The binder, a nanobody, covers a mostly helical patch on a YdhG-like domain-containing protein from Cytophagia. Charged and polar side chains sit beside hydrophobic ones on this surface.

Target sequence: MNRFQPIGFQDLDDLFEFIPDEELQLVKVLRNLVYDCIPEVQEKLSYNVPFFRLKRNICFIWPGSVPWGGTFKGVQFGFIQGHLLSHDGYLETGKRKYVRTKIFKKPQEIEFDKMSALLFEALEIDQKT

Starting binder: QVQLQESGGGLVQAGGSLRLSCAASGNIFSVYAMGWYRQAPGKERELVASITLFGRTIYADSVKGRFTISRDNAKNTVYLQMNSLKPEDTAVYYCAAYDPAGYGRLERPSEYVEYWGQGTQVTVSS

Folding the sequences together gives this model.
């Protein structure tokens, strides 16, 4: 347990019990999206949030109530190798060199066609090299 | 409180049709994949059909071309249209809501199913 994250979850159920219902709904919808696109993906908690991998980490779902020095509203979906994606500004860069993210506050904000296209592209990148 | 409620089962002659319905609470329907499982006497419960939150479908080989799963988001209801019924289709049919992690691992229905319905009997006579 580190200073940025004074909590520790053993599994997804612990995370689900910790976050508010609004974030839980978003997390569950986003998990559906990942598995719909990549049914064979492996899911594991890293930094107390879900990470999804095959060869390497592909994406993650970060509920805003799970702290990293602070919290935020909504649920962040992140692509680990986001710098390689063709997203035309749809994803946020922030101060990160590689990771690209989008914060969702309501399930209706999740654009299935855009997100699924990015997930398929991220899958192709993971399977290369 | 009842979270998944099946209806539409009954007795039908071989070659006939039935439509099963499963009404789900909105908090389940909006975040879970839905499916139908069946259990014949003396056999293990098996997947019949599933439909993901975004509408992708999976069918057991034994029902492909005869059964159709669909979802109506306005009514929080999933349907199983069963055509060309055979005596081998005789079973208790269960509605299920399950975690998407099971999409590639449907051989273990209890591991990924969060909610089961009470079941509805389908009996196909020759």
């Amino acid at each position: 347990m580190n200073r940025f994250q004074p909590i520790g979850f053993q599994d997804l159920d612990d995370l689900f019990e910790f976050i508010p219902d609004e974030e839980l709904q978003l997390v569950k919808v986003l998990r559906n999206l990942v598995y719909d696109c990549i049914p064979e993906v492996q899911e594991k908690l890293s930094y107390n949030v879900p990470f999804f991998r095959l060869k390497r980490n592909i994406c993650f779902i970060w509920p805003g109530s799970v702290p990293w020095g602070g919290t935020f509203k909504g649920v962040q979906f992140g692509f680990i190798q986001g710098h390689l994606l063709s997203h035309d500004g749809y994803l946020e860069t922030g101060k990160r060199k590689y990771v690209r993210t989008k914060i969702f506050k309501k399930p209706q904000e999740i654009e299935f066609d855009k997100m699924s296209a990015l997930l398929f592209e991220a899958l192709e990148i993971d399977q290369k090299t | 409180q009842v979270q998944l409620q099946e209806s539409g089962g009954g007795l039908v002659q071989a070659g006939g049709s039935l439509r099963l319905s499963c009404a789900a609470s909105g908090n389940i329907f909006s975040v879970y994949a839905m499916g139908w499982y069946r259990q014949a006497p003396g056999k293990e419960r098996e997947l019949v059909a599933s439909i993901t939150l975004f509408g992708r479908t999976i069918y057991a080989d034994s029902v492909k071309g005869r059964f159709t799963i669909s979802r109506d988001n306005a009514k929080n209801t999933v349907y199983l249209q069963m055509n060309s019924l055979k005596p081998e289709d005789t079973a208790v049919y269960y509605c299920a809501a399950y975690d998407p992690a099971g999409y590639g691992r449907l051989e273990r229905p209890s591991e990924y199913v969060e909610y089961w319905g009470q079941g509805t009997q389908v009996t196909v006579s020759s």

All structures and outcomes here are computed predictions, and none has been checked by experiment. Numbering is sequential along each chain.

Initially, the binder's CDR1 loop meets target Q25, K28 and N32. CDR2 gathers around target D36 and reaches V29, L33 and F112, while CDR3 lies over target R31 and Y35. Each design mutates the best sequence so far, called the parent sequence, and is compared with it.

## Design 1

Q: What comes of enlarging one residue in CDR1 and one in CDR2 with Y32W/L53F?

A: The design underperforms badly in silico. Binder Y32 hydrogen-bonds to target K28, and binder L53 rests against target V29 and N32, but the mutant cannot be placed reliably. Crowding is plausible, though neither mutation can be blamed alone.

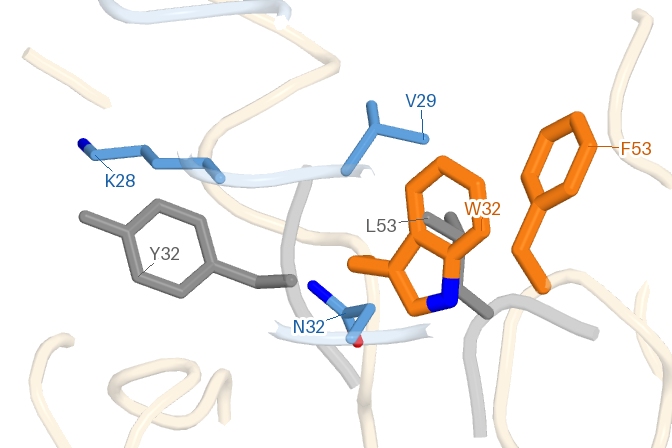
Y32W/L53F is laid onto the parent's pose, with old side chains gray, new ones orange, and target K28, V29 and N32 blue. Throughout, dashed lines are the polar contacts of just the one model drawn; the text follows the consensus of the predictions, so the two can differ.

## Design 2

Q: How does V31T/Y32N, which makes CDR1 more polar, fare?

A: It is superior by the score and becomes the parent sequence. Binder T31 keeps valine's contacts with target Q25 and K28 and its backbone hydrogen bond to target N32. The binder's new N32 gives up tyrosine's bond to target K28 and only grazes target N32. These contacts do not explain the gain, which could come from either mutation.

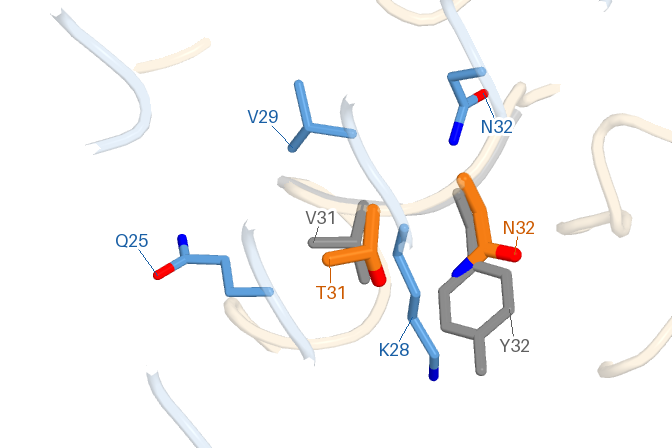
V31T/Y32N is shown with target Q25, K28, V29 and N32.

## Design 3

Q: What does S30I, a branched hydrophobic side chain in CDR1, do?

A: Predicted binding is reduced. Serine only brushes target Q25 and V29, whereas isoleucine packs against V29 and makes a backbone hydrogen bond to target N32. Binder N27 also gains a bond to target Q25. However, binder T31 and F54 lose contacts with target N32, and binder L53 leaves target V29, suggesting that isoleucine fits at its neighbours' expense.

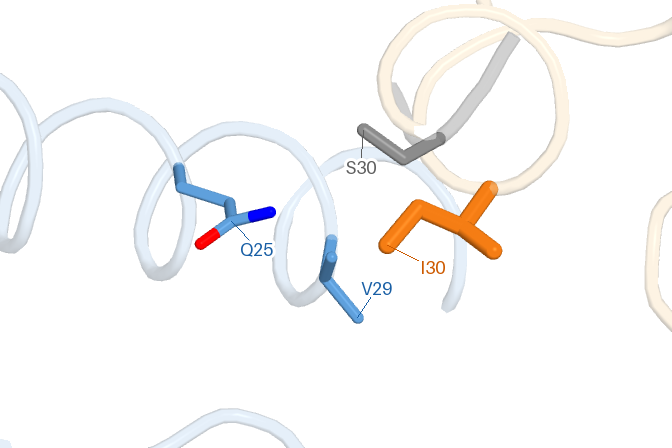
S30I is shown with target Q25 and V29.

## Design 4

Q: What happens when A101G removes a methyl group from CDR3?

A: The result is inferior by the score. Alanine sits against target Y35, which glycine hardly reaches. Lost packing, a more flexible loop, or both may be responsible.

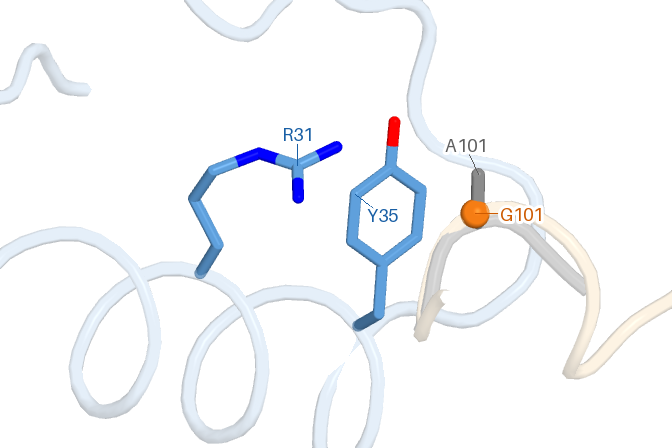
A101G appears beside target R31 and Y35.

## Design 5

Q: How does D99E, which lengthens an acidic side chain in CDR3, compare?

A: It underperforms in silico. Both residues form a salt bridge with target R31, so the contacts offer no explanation. The longer glutamate may be harder to hold in position.

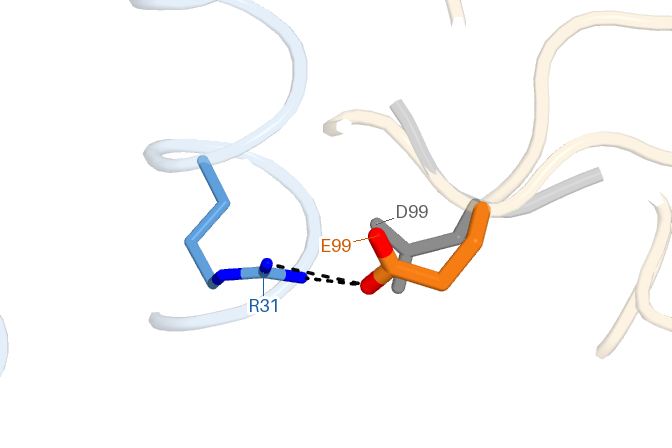
D99E appears beside target R31.

## Design 6

Q: What follows from reversing a CDR2 charge with R56D?

A: The mutation is predicted to be severely damaging. Arginine forms a salt bridge with target D36, and the aspartate mutant has no dependable modelled position. Replacing attraction with repulsion between two acids is the likely cause.

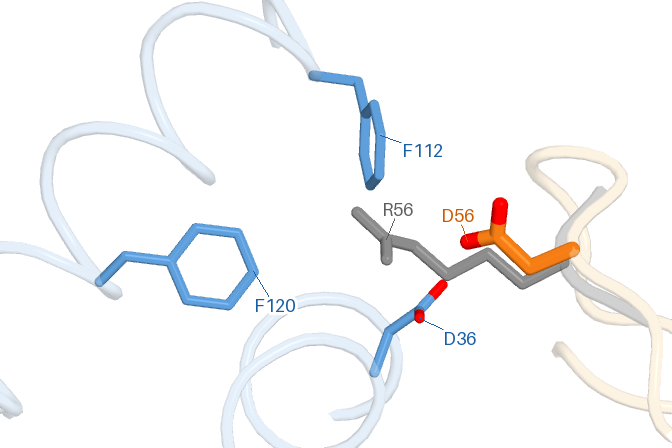
R56D is laid onto the parent's pose near target D36, F112 and F120.

## Design 7

Q: What if F54L exchanges an aromatic ring in CDR2 for a smaller aliphatic group?

A: Predicted binding is improved, and F54L is carried forward. Phenylalanine touches target N32, L33 and F112, while leucine lies against L33 and D36 and makes a backbone hydrogen bond to D36. Binder L53 trades packing against target V29 and N32 for its own backbone bond to D36. The backbone bond to target N32 passes from binder T31 to S30, and T31 reaches target V29. The smaller residue may let CDR2 settle around the target's aspartate.

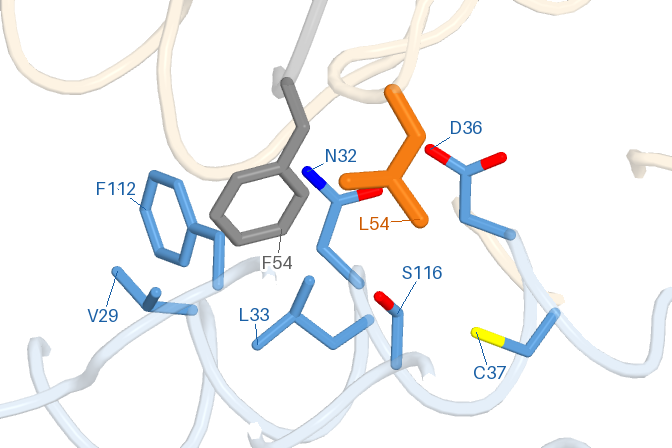
F54L is shown with target residues including N32, L33, D36 and F112.

## Design 8

Q: What is the effect of bringing an aromatic ring into CDR3 with P100F?

A: This design is far inferior by the score. Proline nestles against target N32 and Y35, whereas phenylalanine yields no trustworthy arrangement of the complex. The ring may be too large, or the loop may need proline's rigidity.

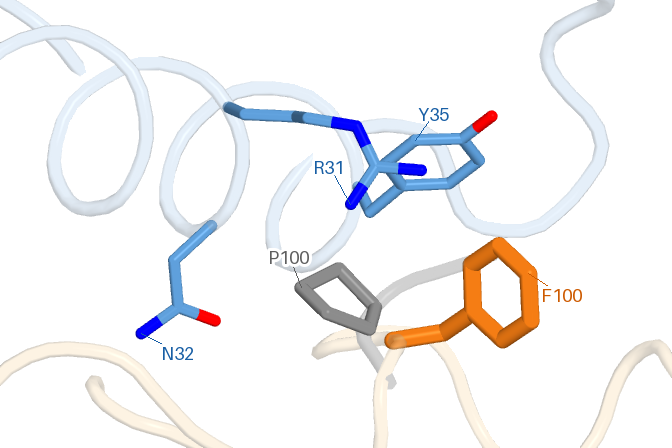
P100F is laid onto the parent's pose near target R31, N32 and Y35.

## Design 9

Q: How does L54H, a polar ring in CDR2, perform?

A: Predicted binding is sharply reduced. Histidine keeps leucine's packing against target L33 and D36, hydrogen-bonds to D36 and reaches target F112. Binder Y103 also trades packing on target N32 for P39. Yet the backbone bonds from binder positions 53 and 54 to target D36 disappear. That loss, with a polar ring beside hydrophobic residues, may outweigh the added contacts.

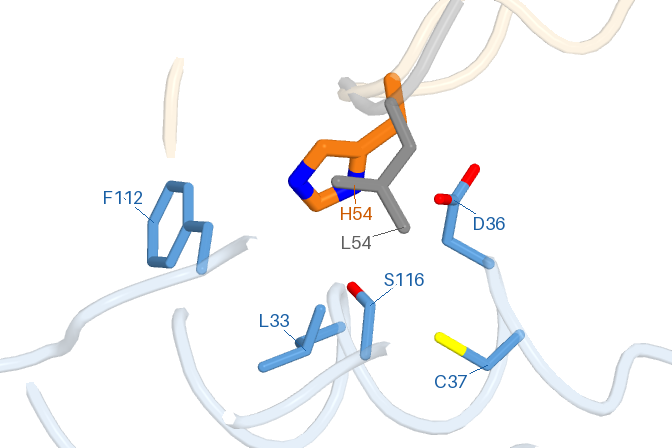
L54H is shown with target residues including L33, D36 and F112.

## Design 10

Q: What does T31N do by swapping a hydroxyl-bearing side chain for an amide in CDR1?

A: It is predicted to be tolerated, with no clear gain, so T31 stays. Asparagine keeps threonine's contact with target K28 and exchanges packing on target V29 for a hydrogen bond to Q25. Binder Y103 stops packing against target N32. Gains and losses seem to cancel.

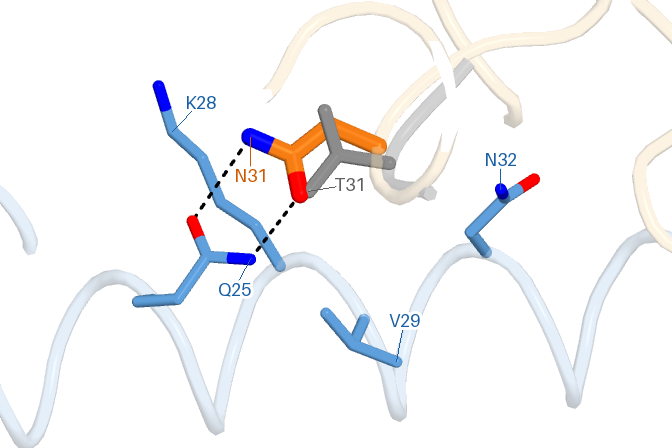
T31N appears with target Q25, K28, V29 and N32.

## Design 11

Q: What happens when L53P constrains the CDR2 backbone?

A: The design underperforms in silico. Leucine touches target F112 and makes a backbone hydrogen bond to target D36, while proline instead rests on target N32. Binder S30 loses its bond to that asparagine, and binder L54 leaves target L33. Proline has no backbone NH to donate and probably reshapes the loop.

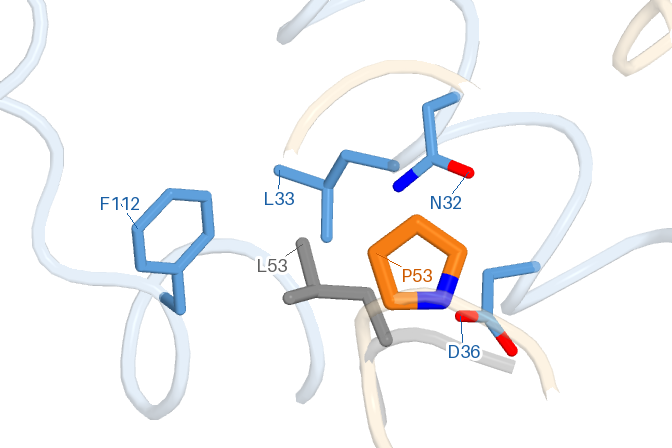
L53P appears with target N32, L33, D36 and F112.

## Design 12

Q: How does T52Y/L53H, with adjacent rings in CDR2, fare?

A: The pair is predicted to be highly damaging. In the parent sequence, both positions hydrogen-bond to target D36, and binder L53 touches target F112. The mutant's placement is too uncertain to give contacts. The rings may crowd this region, but their effects cannot be separated.

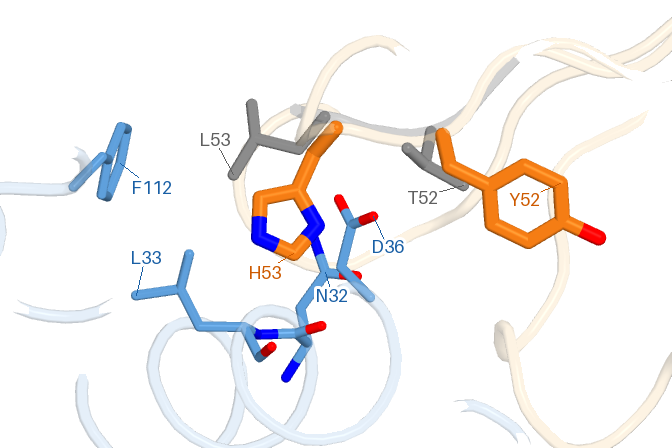
T52Y/L53H is laid onto the parent's pose near target N32, L33, D36 and F112.

## Design 13

Q: What about isoleucines at the same positions, T52I/L53I?

A: Predicted binding is greatly reduced. Binder I52 still touches target D36 but lacks threonine's hydrogen-bonding hydroxyl. Binder I53 packs against target N32 and F112 without leucine's backbone bond to D36. Binder L54 loses its own bond to D36 and its contact with target L33, and binder S30 loses its bond to target N32. The pair probably fails by dismantling this polar network.

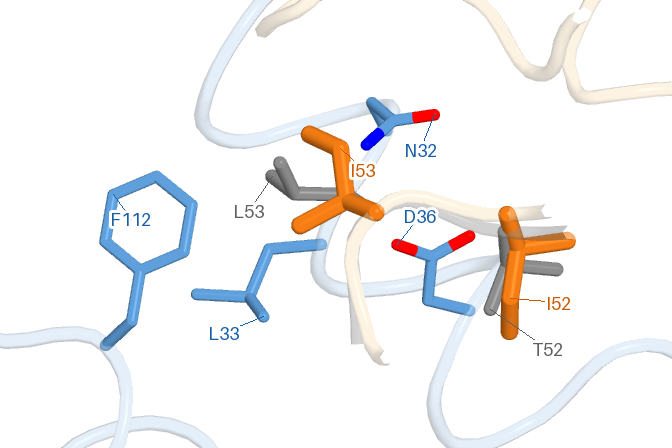
T52I/L53I is shown with target N32, L33, D36 and F112.

## Design 14

Q: What results when S30L places leucine in CDR1?

A: It outperforms the parent sequence in silico and replaces it. Leucine retains serine's backbone bond to target N32 and adds packing against target F112. Binder Y103 shifts its packing from target N32 to P39, and binder A101 leaves target Y35. The new hydrophobic contact plausibly supplies the gain. Isoleucine at this position does not reach F112 in design 3, though both its shape and its parent sequence differ.

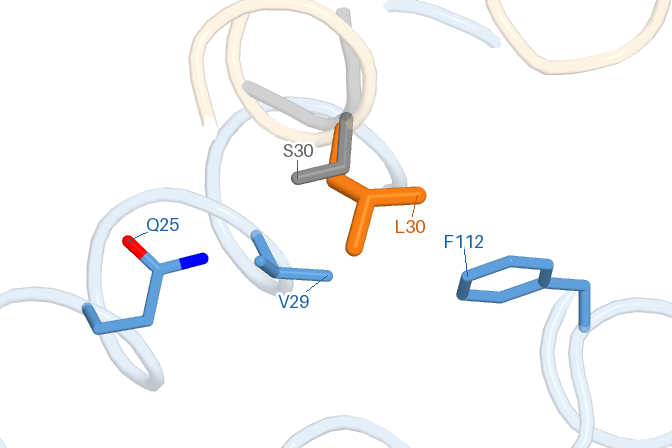
S30L is shown with target Q25, V29 and F112.

## Design 15

Q: What does N27D do by adding a negative charge to CDR1?

A: Predicted binding is essentially unchanged, and N27 stays. Aspartate loses asparagine's packing against target Q25 but keeps a hydrogen bond to it, which may be enough here.

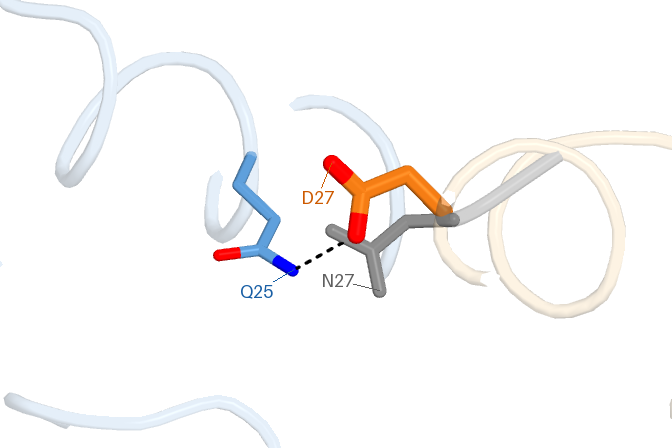
N27D appears beside target Q25.

## Design 16

Q: How does T31L, a larger and nonpolar residue in CDR1, compare?

A: It is inferior by the score. Threonine touches target K28 and V29, but leucine keeps only K28. Binder L53, L54 and A101 gain contacts with target N32, F112 and Y35 respectively, while binder Y103 loses target P39. These mixed changes leave the cause unclear, although leucine may fit less well than compact threonine or asparagine.

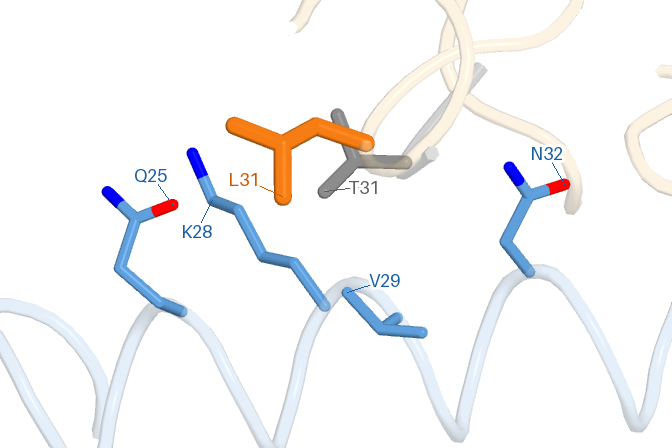
T31L appears with target Q25, K28, V29 and N32.

## Design 17

Q: What comes of G104R, a long, positively charged side chain in CDR3?

A: The mutation is predicted to be roughly neutral, so G104 stays. Glycine's backbone hydrogen-bonds to that of target P39, whereas arginine instead packs and forms a salt bridge with target E40. Binder N32 and L53 gain contacts with target N32, binder A101 regains target Y35, and binder T31 leaves target V29. The salt bridge may merely repay what is lost.

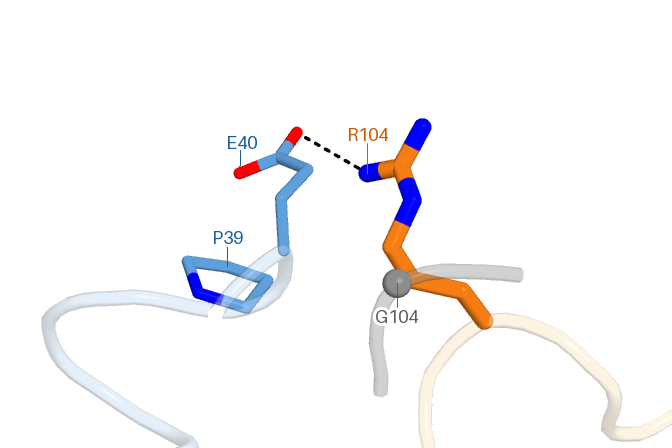
G104R is shown with target P39 and E40.

## The resulting binder

The best sequence is design 14, which carries S30L/V31T/Y32N/F54L. It far outperforms the starting binder in silico, and its interface is predicted with confidence.

Final binder: QVQLQESGGGLVQAGGSLRLSCAASGNIFLTNAMGWYRQAPGKERELVASITLLGRTIYADSVKGRFTISRDNAKNTVYLQMNSLKPEDTAVYYCAAYDPAGYGRLERPSEYVEYWGQGTQVTVSS

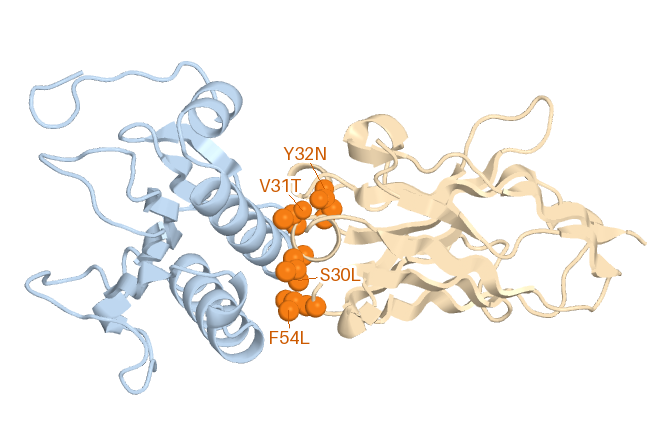
The whole final complex shows the target in pale blue, the binder in pale orange, and side chains that differ from the start as orange spheres.

The predictions favor a binder that surrounds target D36 with polar partners: a small hydroxyl side chain at binder position 52, a positive charge at 56, and backbone hydrogen bonds from leucines at 53 and 54. Those leucines, with binder L30, also cover hydrophobic target L33 and F112. Elsewhere in CDR1, a compact residue suits position 31, and either asparagine or aspartate at 27 can bond to target Q25.

In CDR3, the predictions favor a short acid at 99 facing target R31, with proline at 100 and alanine at 101. Binder Y103, never varied, spans target N32, Y35, D36 and P39, while binder G104 bonds to the backbone of P39.

They disfavor an acid at binder position 56, histidine at 54, proline at 53, isoleucine at 30, added bulk at 31 or 100, and the paired ring or isoleucine substitutions involving 53. Extra contacts do not ensure better predicted binding, especially when they cost hydrogen bonds to target D36.